User: My target is RelG, a bacterial toxin. Where does my starting nanobody sit on it?

Target: MRAQGHPWKLEFRAGAQRALEGLAQRNPHIASKLIQKIQWLRKNVDSIRHEKLRGREEYSLHFGQYRVLYELDWTQQRIVIVRVGAHNAAYRG

Starting nanobody: QVQLVESGGGSVQAGGSLRLSCAASGSRVIFLNVGWFRQAPGKEREGVAALGLVKGETYYANSVKGRFTVSLDNAKNTVYLQMNSLKPEDTALYYCAASNSLSRLGLSASGYDYWGQGTQVTVSA

Predicted structure:
């Protein structure tokens, strides 16, 4: 059994929540893959090399053309999902 | 067409265990929340357990805490309700329900858009 403390908290900003909910309805296959990536991130926060966006506080996960942008609070062991969307959709907002 | 299909119901003596399964049939579908509900004859339907598939939160009715466990098998895309230490009061038709709204997770039936047909659980004294 792994000696892991409490699982990291997972929170969504409102825009990211709406984006994921919309994707689950419009393109369930992609949403499933993104959810799996988020779950993998949560399980592996302590052991992976997080890819930081240049000049920003956010980190990113990639799956094909899609990104999940997130922030980490190591003190509270909290992941905040900031944005979910296609890579090119970043220019919209 | 999305159909939720429950299985694993049956008859068991008090103190026994059963495991219910809930799977989606039809085209590939993703849900964000899954709930288990039950209804005994002459009673209102009540929420029993719920699982958020993204954050992994769980909710349980007080009457089943410590005895029932909801879980997900990602490989099979199947949600389970493990029911231990069953009592005659647990006798009911058990439904699986699902929704695509993170904010509606819980034990309220109004939070769920998709429903199965139910599987009977009967617990004899």

Reply: It covers a helical surface, running from target Gln17 to Arg42, and the neighbouring strand residues Leu10 and Phe12. All structures and binding effects here are predictions, not experimental findings. Numbering is sequential along each chain, with no antibody scheme. Each round makes replacements in the reference, the best design so far, and is compared with it.

User: What does p.Ile30Pro + p.Leu53Glu + p.Asn100Asp do?

Reply: In the binder, CDR1 Ile30 rests against target Ala24, Pro28, Ala31 and Ser32, CDR2 Leu53 makes a backbone hydrogen bond with target Gln39, and CDR3 Asn100 grazes target Glu21. The variant is expected to be a weaker binder. It has no reliable pose, and no single replacement can be blamed.

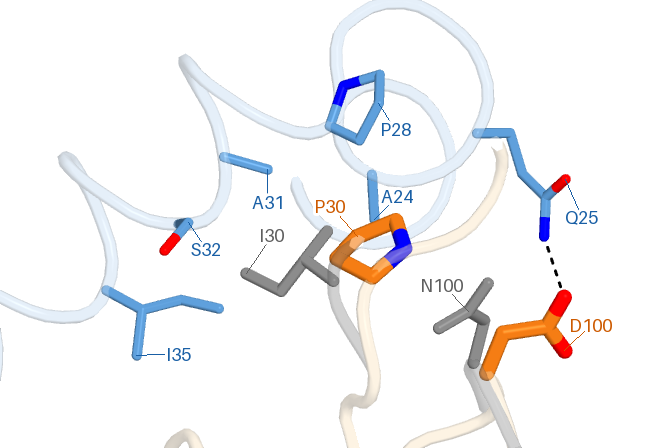
Replacements p.Ile30Pro + p.Asn100Asp near target Ala24, Gln25 and Pro28, with old side chains gray, new ones orange and target residues blue. These views use one predicted model apiece and draw its polar contacts as dashes; the description keeps to bonds found in a majority of the models.

User: And p.Asn100Thr?

Reply: Binder Asn100 only brushes target Glu21. With threonine, the design is expected to be a much stronger binder and becomes the reference. Thr100 lies against target Gln25 and hydrogen-bonds to it, suggesting that its short, hydroxyl-bearing side chain fits well. Elsewhere, binder Val54 gains a backbone hydrogen bond with target Gln39, while binder Ile30 leaves target Ala31 and Ser32.

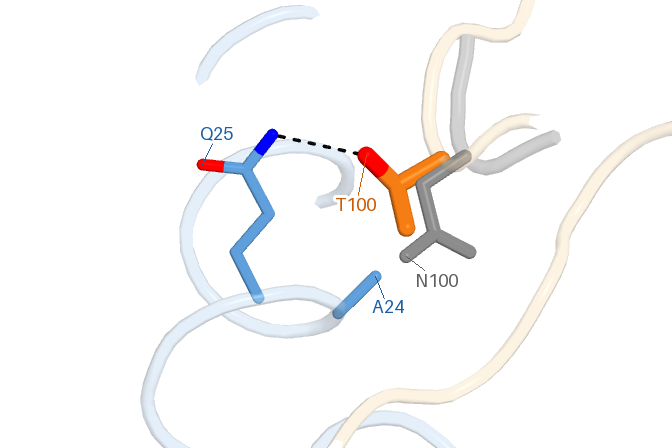
Replacement p.Asn100Thr beside target Ala24 and Gln25.

User: What about p.Leu32Tyr + p.Leu53Asn + p.Leu102Gln?

Reply: Binder Leu32 in CDR1 touches target Glu21 and Ala24, and binder Leu53 bonds to target Gln39. CDR3 Leu102 meets target Phe12 and Gln17, with a backbone hydrogen bond to Glu21. A much weaker binder is expected. Its placement is uncertain; exchanging three leucines for more polar residues may cost hydrophobic packing.

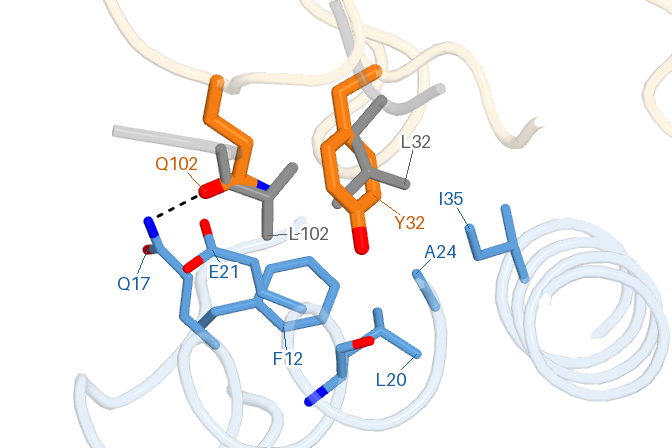
Replacements p.Leu32Tyr + p.Leu102Gln near target Phe12, Gln17, Glu21 and Ala24.

User: How does p.Ser101Asp fare?

Reply: CDR3 Ser101 skims target Glu21. This variant is expected to be a far weaker binder. No dependable pose emerges, but repulsion between the new carboxylate and that glutamate is a plausible cause.

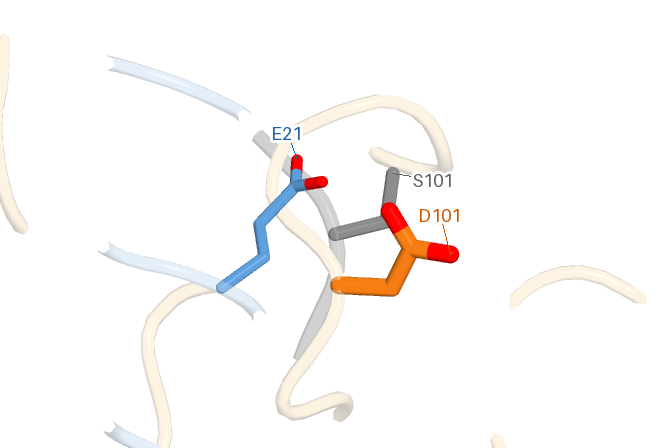
Replacement p.Ser101Asp beside target Glu21.

User: And p.Leu53Glu + p.Val54Thr + p.Leu102Gly?

Reply: Binder Leu53 and Val54 both bond to target Gln39. Val54 also contacts target Phe12 and Ile35, and binder Leu102 contacts target Phe12, Gln17 and Glu21. The combination is expected to be a much weaker binder. It cannot be placed reliably, perhaps because it strips away nonpolar surface that covers target Phe12.

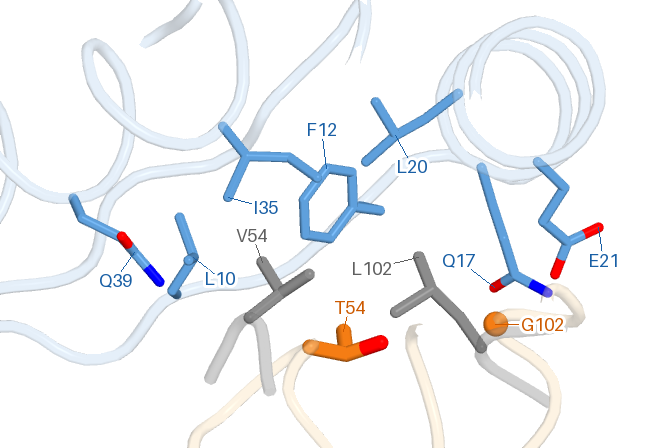
Replacements p.Val54Thr + p.Leu102Gly, laid onto the reference pose, near target Phe12, Gln17 and Ile35.

User: What happens with p.Lys55Tyr?

Reply: CDR2 Lys55 lies along target Leu10 and Phe12 and makes a backbone hydrogen bond with Arg42. The expectation is a far weaker binder. The pose is unresolved; possibly the loop, as it stands, accommodates a flexible lysine more easily than a rigid ring.

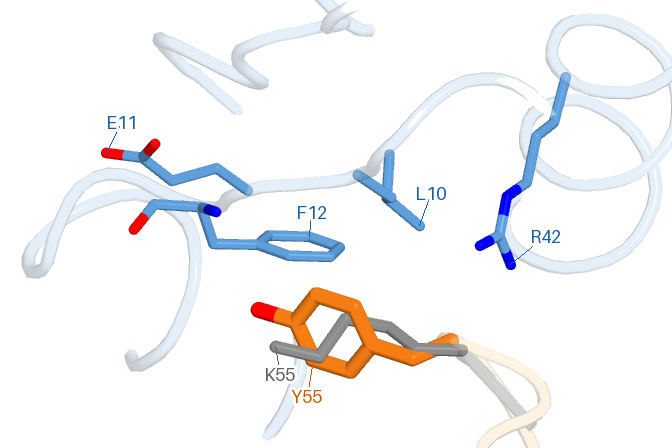
Replacement p.Lys55Tyr near target Leu10, Phe12 and Arg42.

User: And p.Val54Ile?

Reply: Binder Val54 sits against target Phe12 and Ile35 and bonds to Gln39. Isoleucine is expected to give a weaker binder. It keeps both hydrophobic contacts, but its backbone hydrogen bond goes to target Arg42 instead, so the extra carbon may nudge the loop out of position.

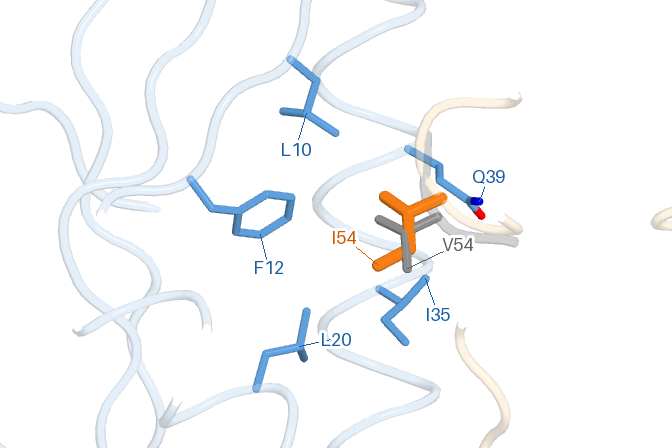
Replacement p.Val54Ile near target Phe12, Ile35 and Gln39.

User: What does p.Ser103Gly do?

Reply: CDR3 Ser103 lightly touches target Gln17 and Glu21. The glycine variant is expected to be a weaker binder. Its contacts are unchanged and do not explain this, though added loop flexibility might.

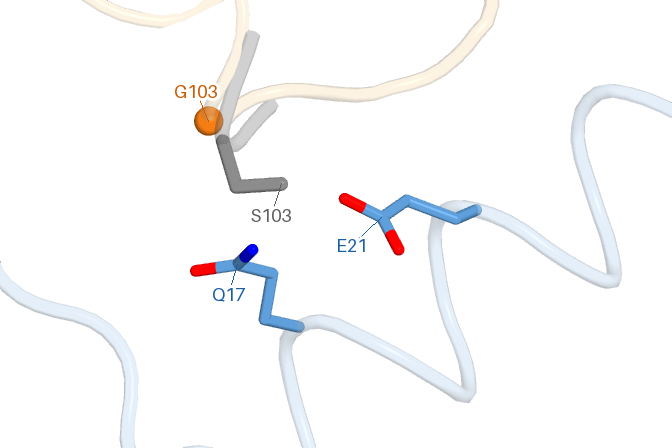
Replacement p.Ser103Gly beside target Gln17 and Glu21.

User: What about p.Val54Thr alone?

Reply: Binder Val54 presents a nonpolar side chain to target Phe12 and Ile35. This design is expected to be a much weaker binder, and it lacks a trustworthy pose. Threonine has nearly the shape of valine, so the likely cost is putting a hydroxyl into a hydrophobic patch.

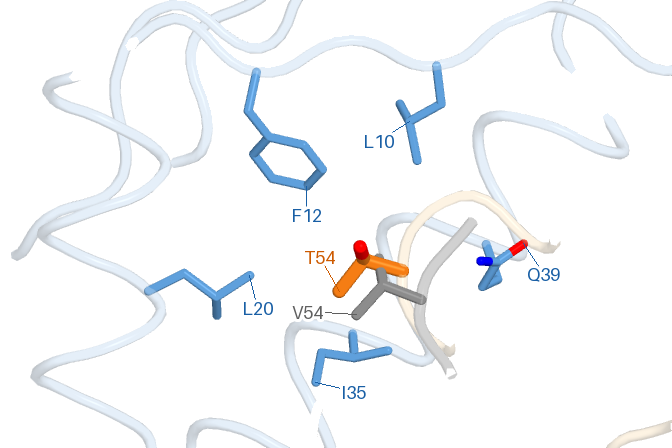
Replacement p.Val54Thr near target Phe12, Leu20 and Ile35.

User: And p.Ile30Ala?

Reply: Binder Ile30 now touches target Ala24 and Pro28, with a backbone-to-backbone hydrogen bond to Ala24. The variant is expected to be a stronger binder and becomes the reference. Ala30 keeps all those contacts, and binder Thr100 gains packing against target Ala24. The smaller side chain may let the loops settle closer to the helix.

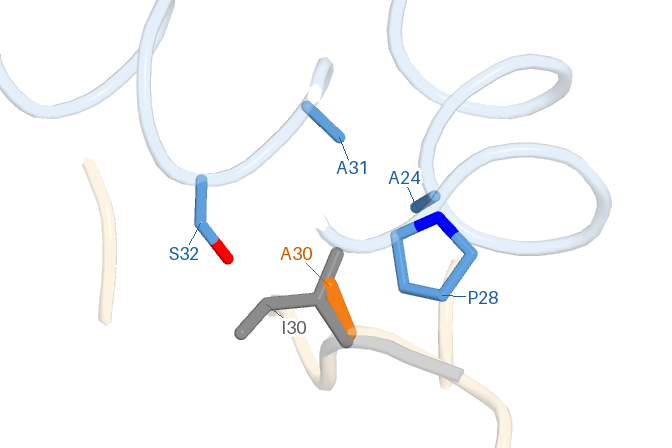
Replacement p.Ile30Ala beside target Ala24 and Pro28.

User: How about p.Leu53Phe + p.Leu102His + p.Ser103Arg?

Reply: Binder Leu53 bonds to target Gln39, Leu102 engages target Phe12, Gln17 and Glu21, and binder Ser103 grazes the latter two. Together the replacements are expected to make a far weaker binder. No clear pose results. Losing Leu102 may contribute, but this round cannot separate the three.

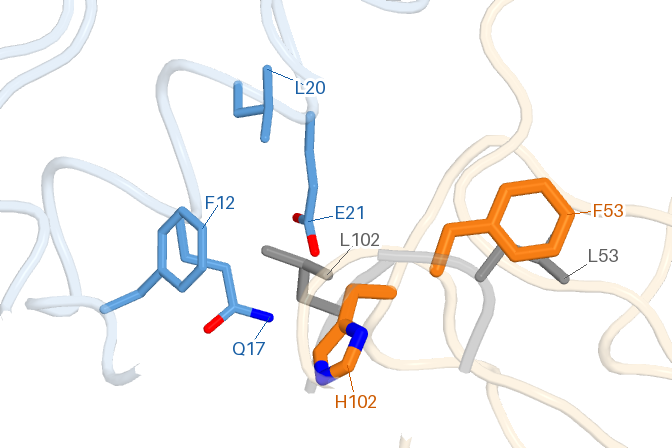
Replacements p.Leu53Phe + p.Leu102His with target Phe12, Gln17, Leu20 and Glu21.

User: And p.Ser103Val?

Reply: Binder Ser103 has only glancing contact with target Gln17 and Glu21. The variant is expected to be about as strong a binder, so the reference keeps serine. Val103 does pack against target Gln17, apparently without net benefit.

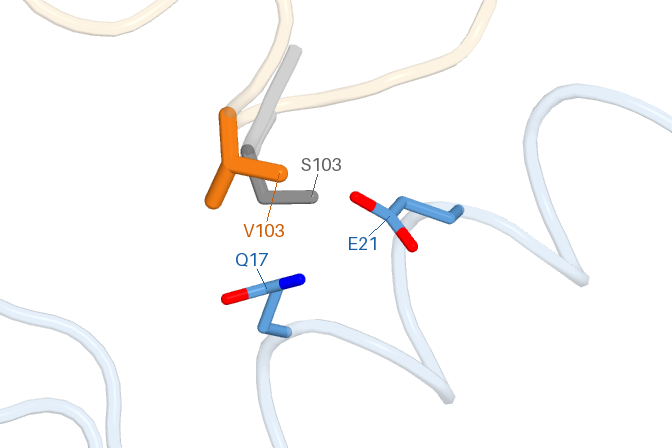
Replacement p.Ser103Val beside target Gln17 and Glu21.

User: What does p.Leu102Arg do?

Reply: Binder Leu102 nestles against target Phe12 and Gln17 and bonds to Glu21. Arginine is expected to yield a much weaker binder, with no settled pose. Despite the nearby glutamate, this spot probably needs a compact hydrophobic group more than a long, charged one.

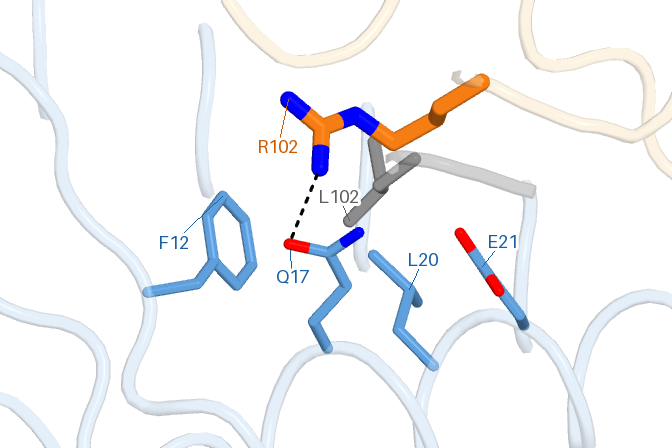
Replacement p.Leu102Arg near target Phe12, Gln17, Leu20 and Glu21.

User: And p.Thr100Tyr?

Reply: Binder Thr100 contacts target Ala24 and Gln25, hydrogen-bonding to the latter. A far weaker binder is expected. Tyr100 still touches both but loses the hydrogen bond. Binder Val29 also leaves target Gln25, and binder Val54 loses its bond to target Gln39, suggesting that the bulky ring displaces neighbouring loops.

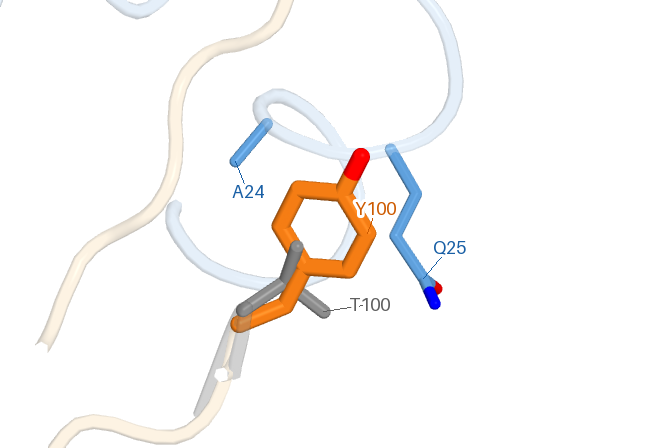
Replacement p.Thr100Tyr beside target Ala24 and Gln25.

User: What about p.Arg28Ser + p.Leu53Val + p.Thr100Asn?

Reply: CDR1 Arg28 skims target Gln25 and Pro28, binder Leu53 bonds to target Gln39, and binder Thr100 holds target Ala24 and Gln25. This is expected to be a much weaker binder. Its pose is uncertain, but undoing the earlier threonine gain probably contributes.

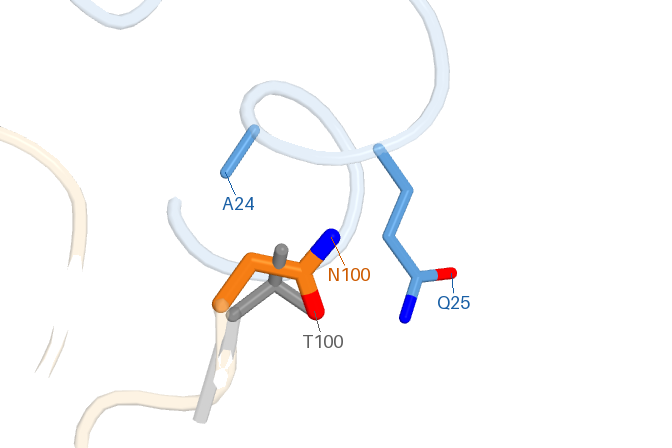
Replacement p.Thr100Asn, laid onto the reference pose, beside target Ala24 and Gln25.

User: How does p.Ser103Asn fare?

Reply: Binder Ser103 just reaches target Gln17 and Glu21. With asparagine, the design is expected to be a weaker binder. The same faint contacts remain and offer no explanation.

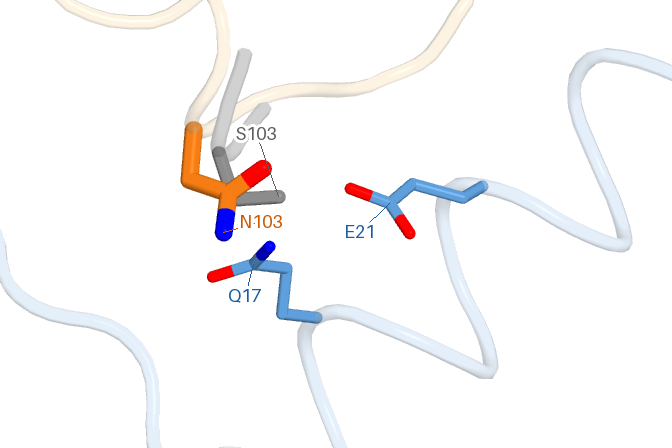
Replacement p.Ser103Asn beside target Gln17 and Glu21.

User: And p.Gly52His + p.Lys55Tyr + p.Gly56Glu?

Reply: Neither CDR2 glycine has a lasting target contact, while binder Lys55 touches target Leu10 and Phe12 and bonds to Arg42. The variant is expected to be a much stronger binder and becomes the reference. Glu56 rests against target Gln39 and forms salt bridges with Arg42 and Lys43. Binder Tyr55 keeps the lysine's contacts, and His52 makes no steady ones. Binder Leu102 gains packing against target Leu20 and Glu21, while binder Leu32 loses that glutamate.

Charge pairing is a likely reason, although neither Glu56 nor His52 is tested alone. Since p.Lys55Tyr by itself is strongly unfavorable, its companions seem to accommodate or outweigh it.

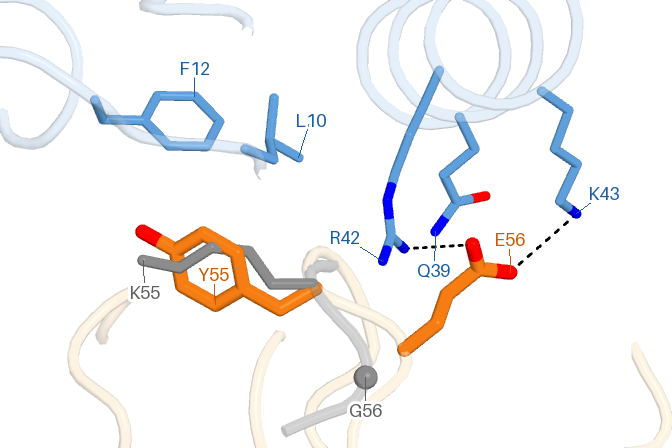
Replacements p.Lys55Tyr + p.Gly56Glu near target Leu10, Phe12, Gln39, Arg42 and Lys43.

User: Which design is best overall?

Reply: The one carrying p.Ile30Ala + p.Gly52His + p.Lys55Tyr + p.Gly56Glu + p.Asn100Thr. It is expected to be a far stronger binder than the start, and its interface is predicted with confidence.

Final nanobody: QVQLVESGGGSVQAGGSLRLSCAASGSRVAFLNVGWFRQAPGKEREGVAALHLVYEETYYANSVKGRFTVSLDNAKNTVYLQMNSLKPEDTALYYCAASTSLSRLGLSASGYDYWGQGTQVTVSA

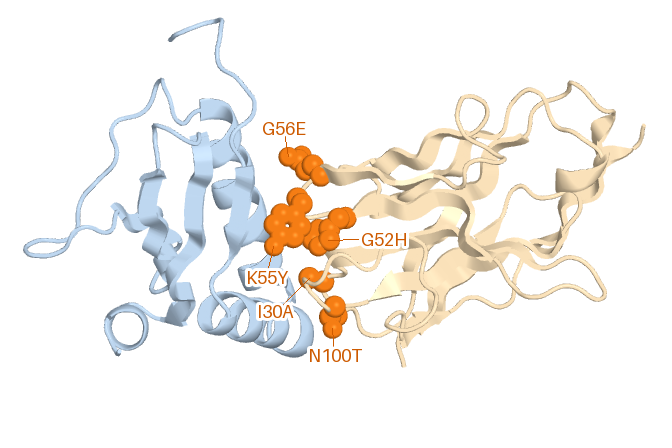
The whole final complex, with the target pale blue, the binder pale orange and side chains that differ from the start as orange spheres.

User: What does this target want from a binder?

Reply: The predictions favor a hydrophobic centre, with binder Val54 and Leu102 around target Phe12. On one flank they favor a small Ala30 against target Ala24 and Pro28, and a short, hydrogen-bonding Thr100 at target Gln25. On the other they favor an acidic Glu56 facing target Arg42 and Lys43, in the company of binder His52 and Tyr55. Binder Leu53 keeps its backbone bond to target Gln39, though its side chain is never varied alone. Binder position 103 accepts valine or serine, which hydrogen-bonds to target Gln17 in the final design.

On the binder, the predictions argue against polarity or extra bulk at 54, arginine at 102, a large ring at 100, aspartate at 101, glycine or asparagine at 103, and tyrosine at 55 without its companions.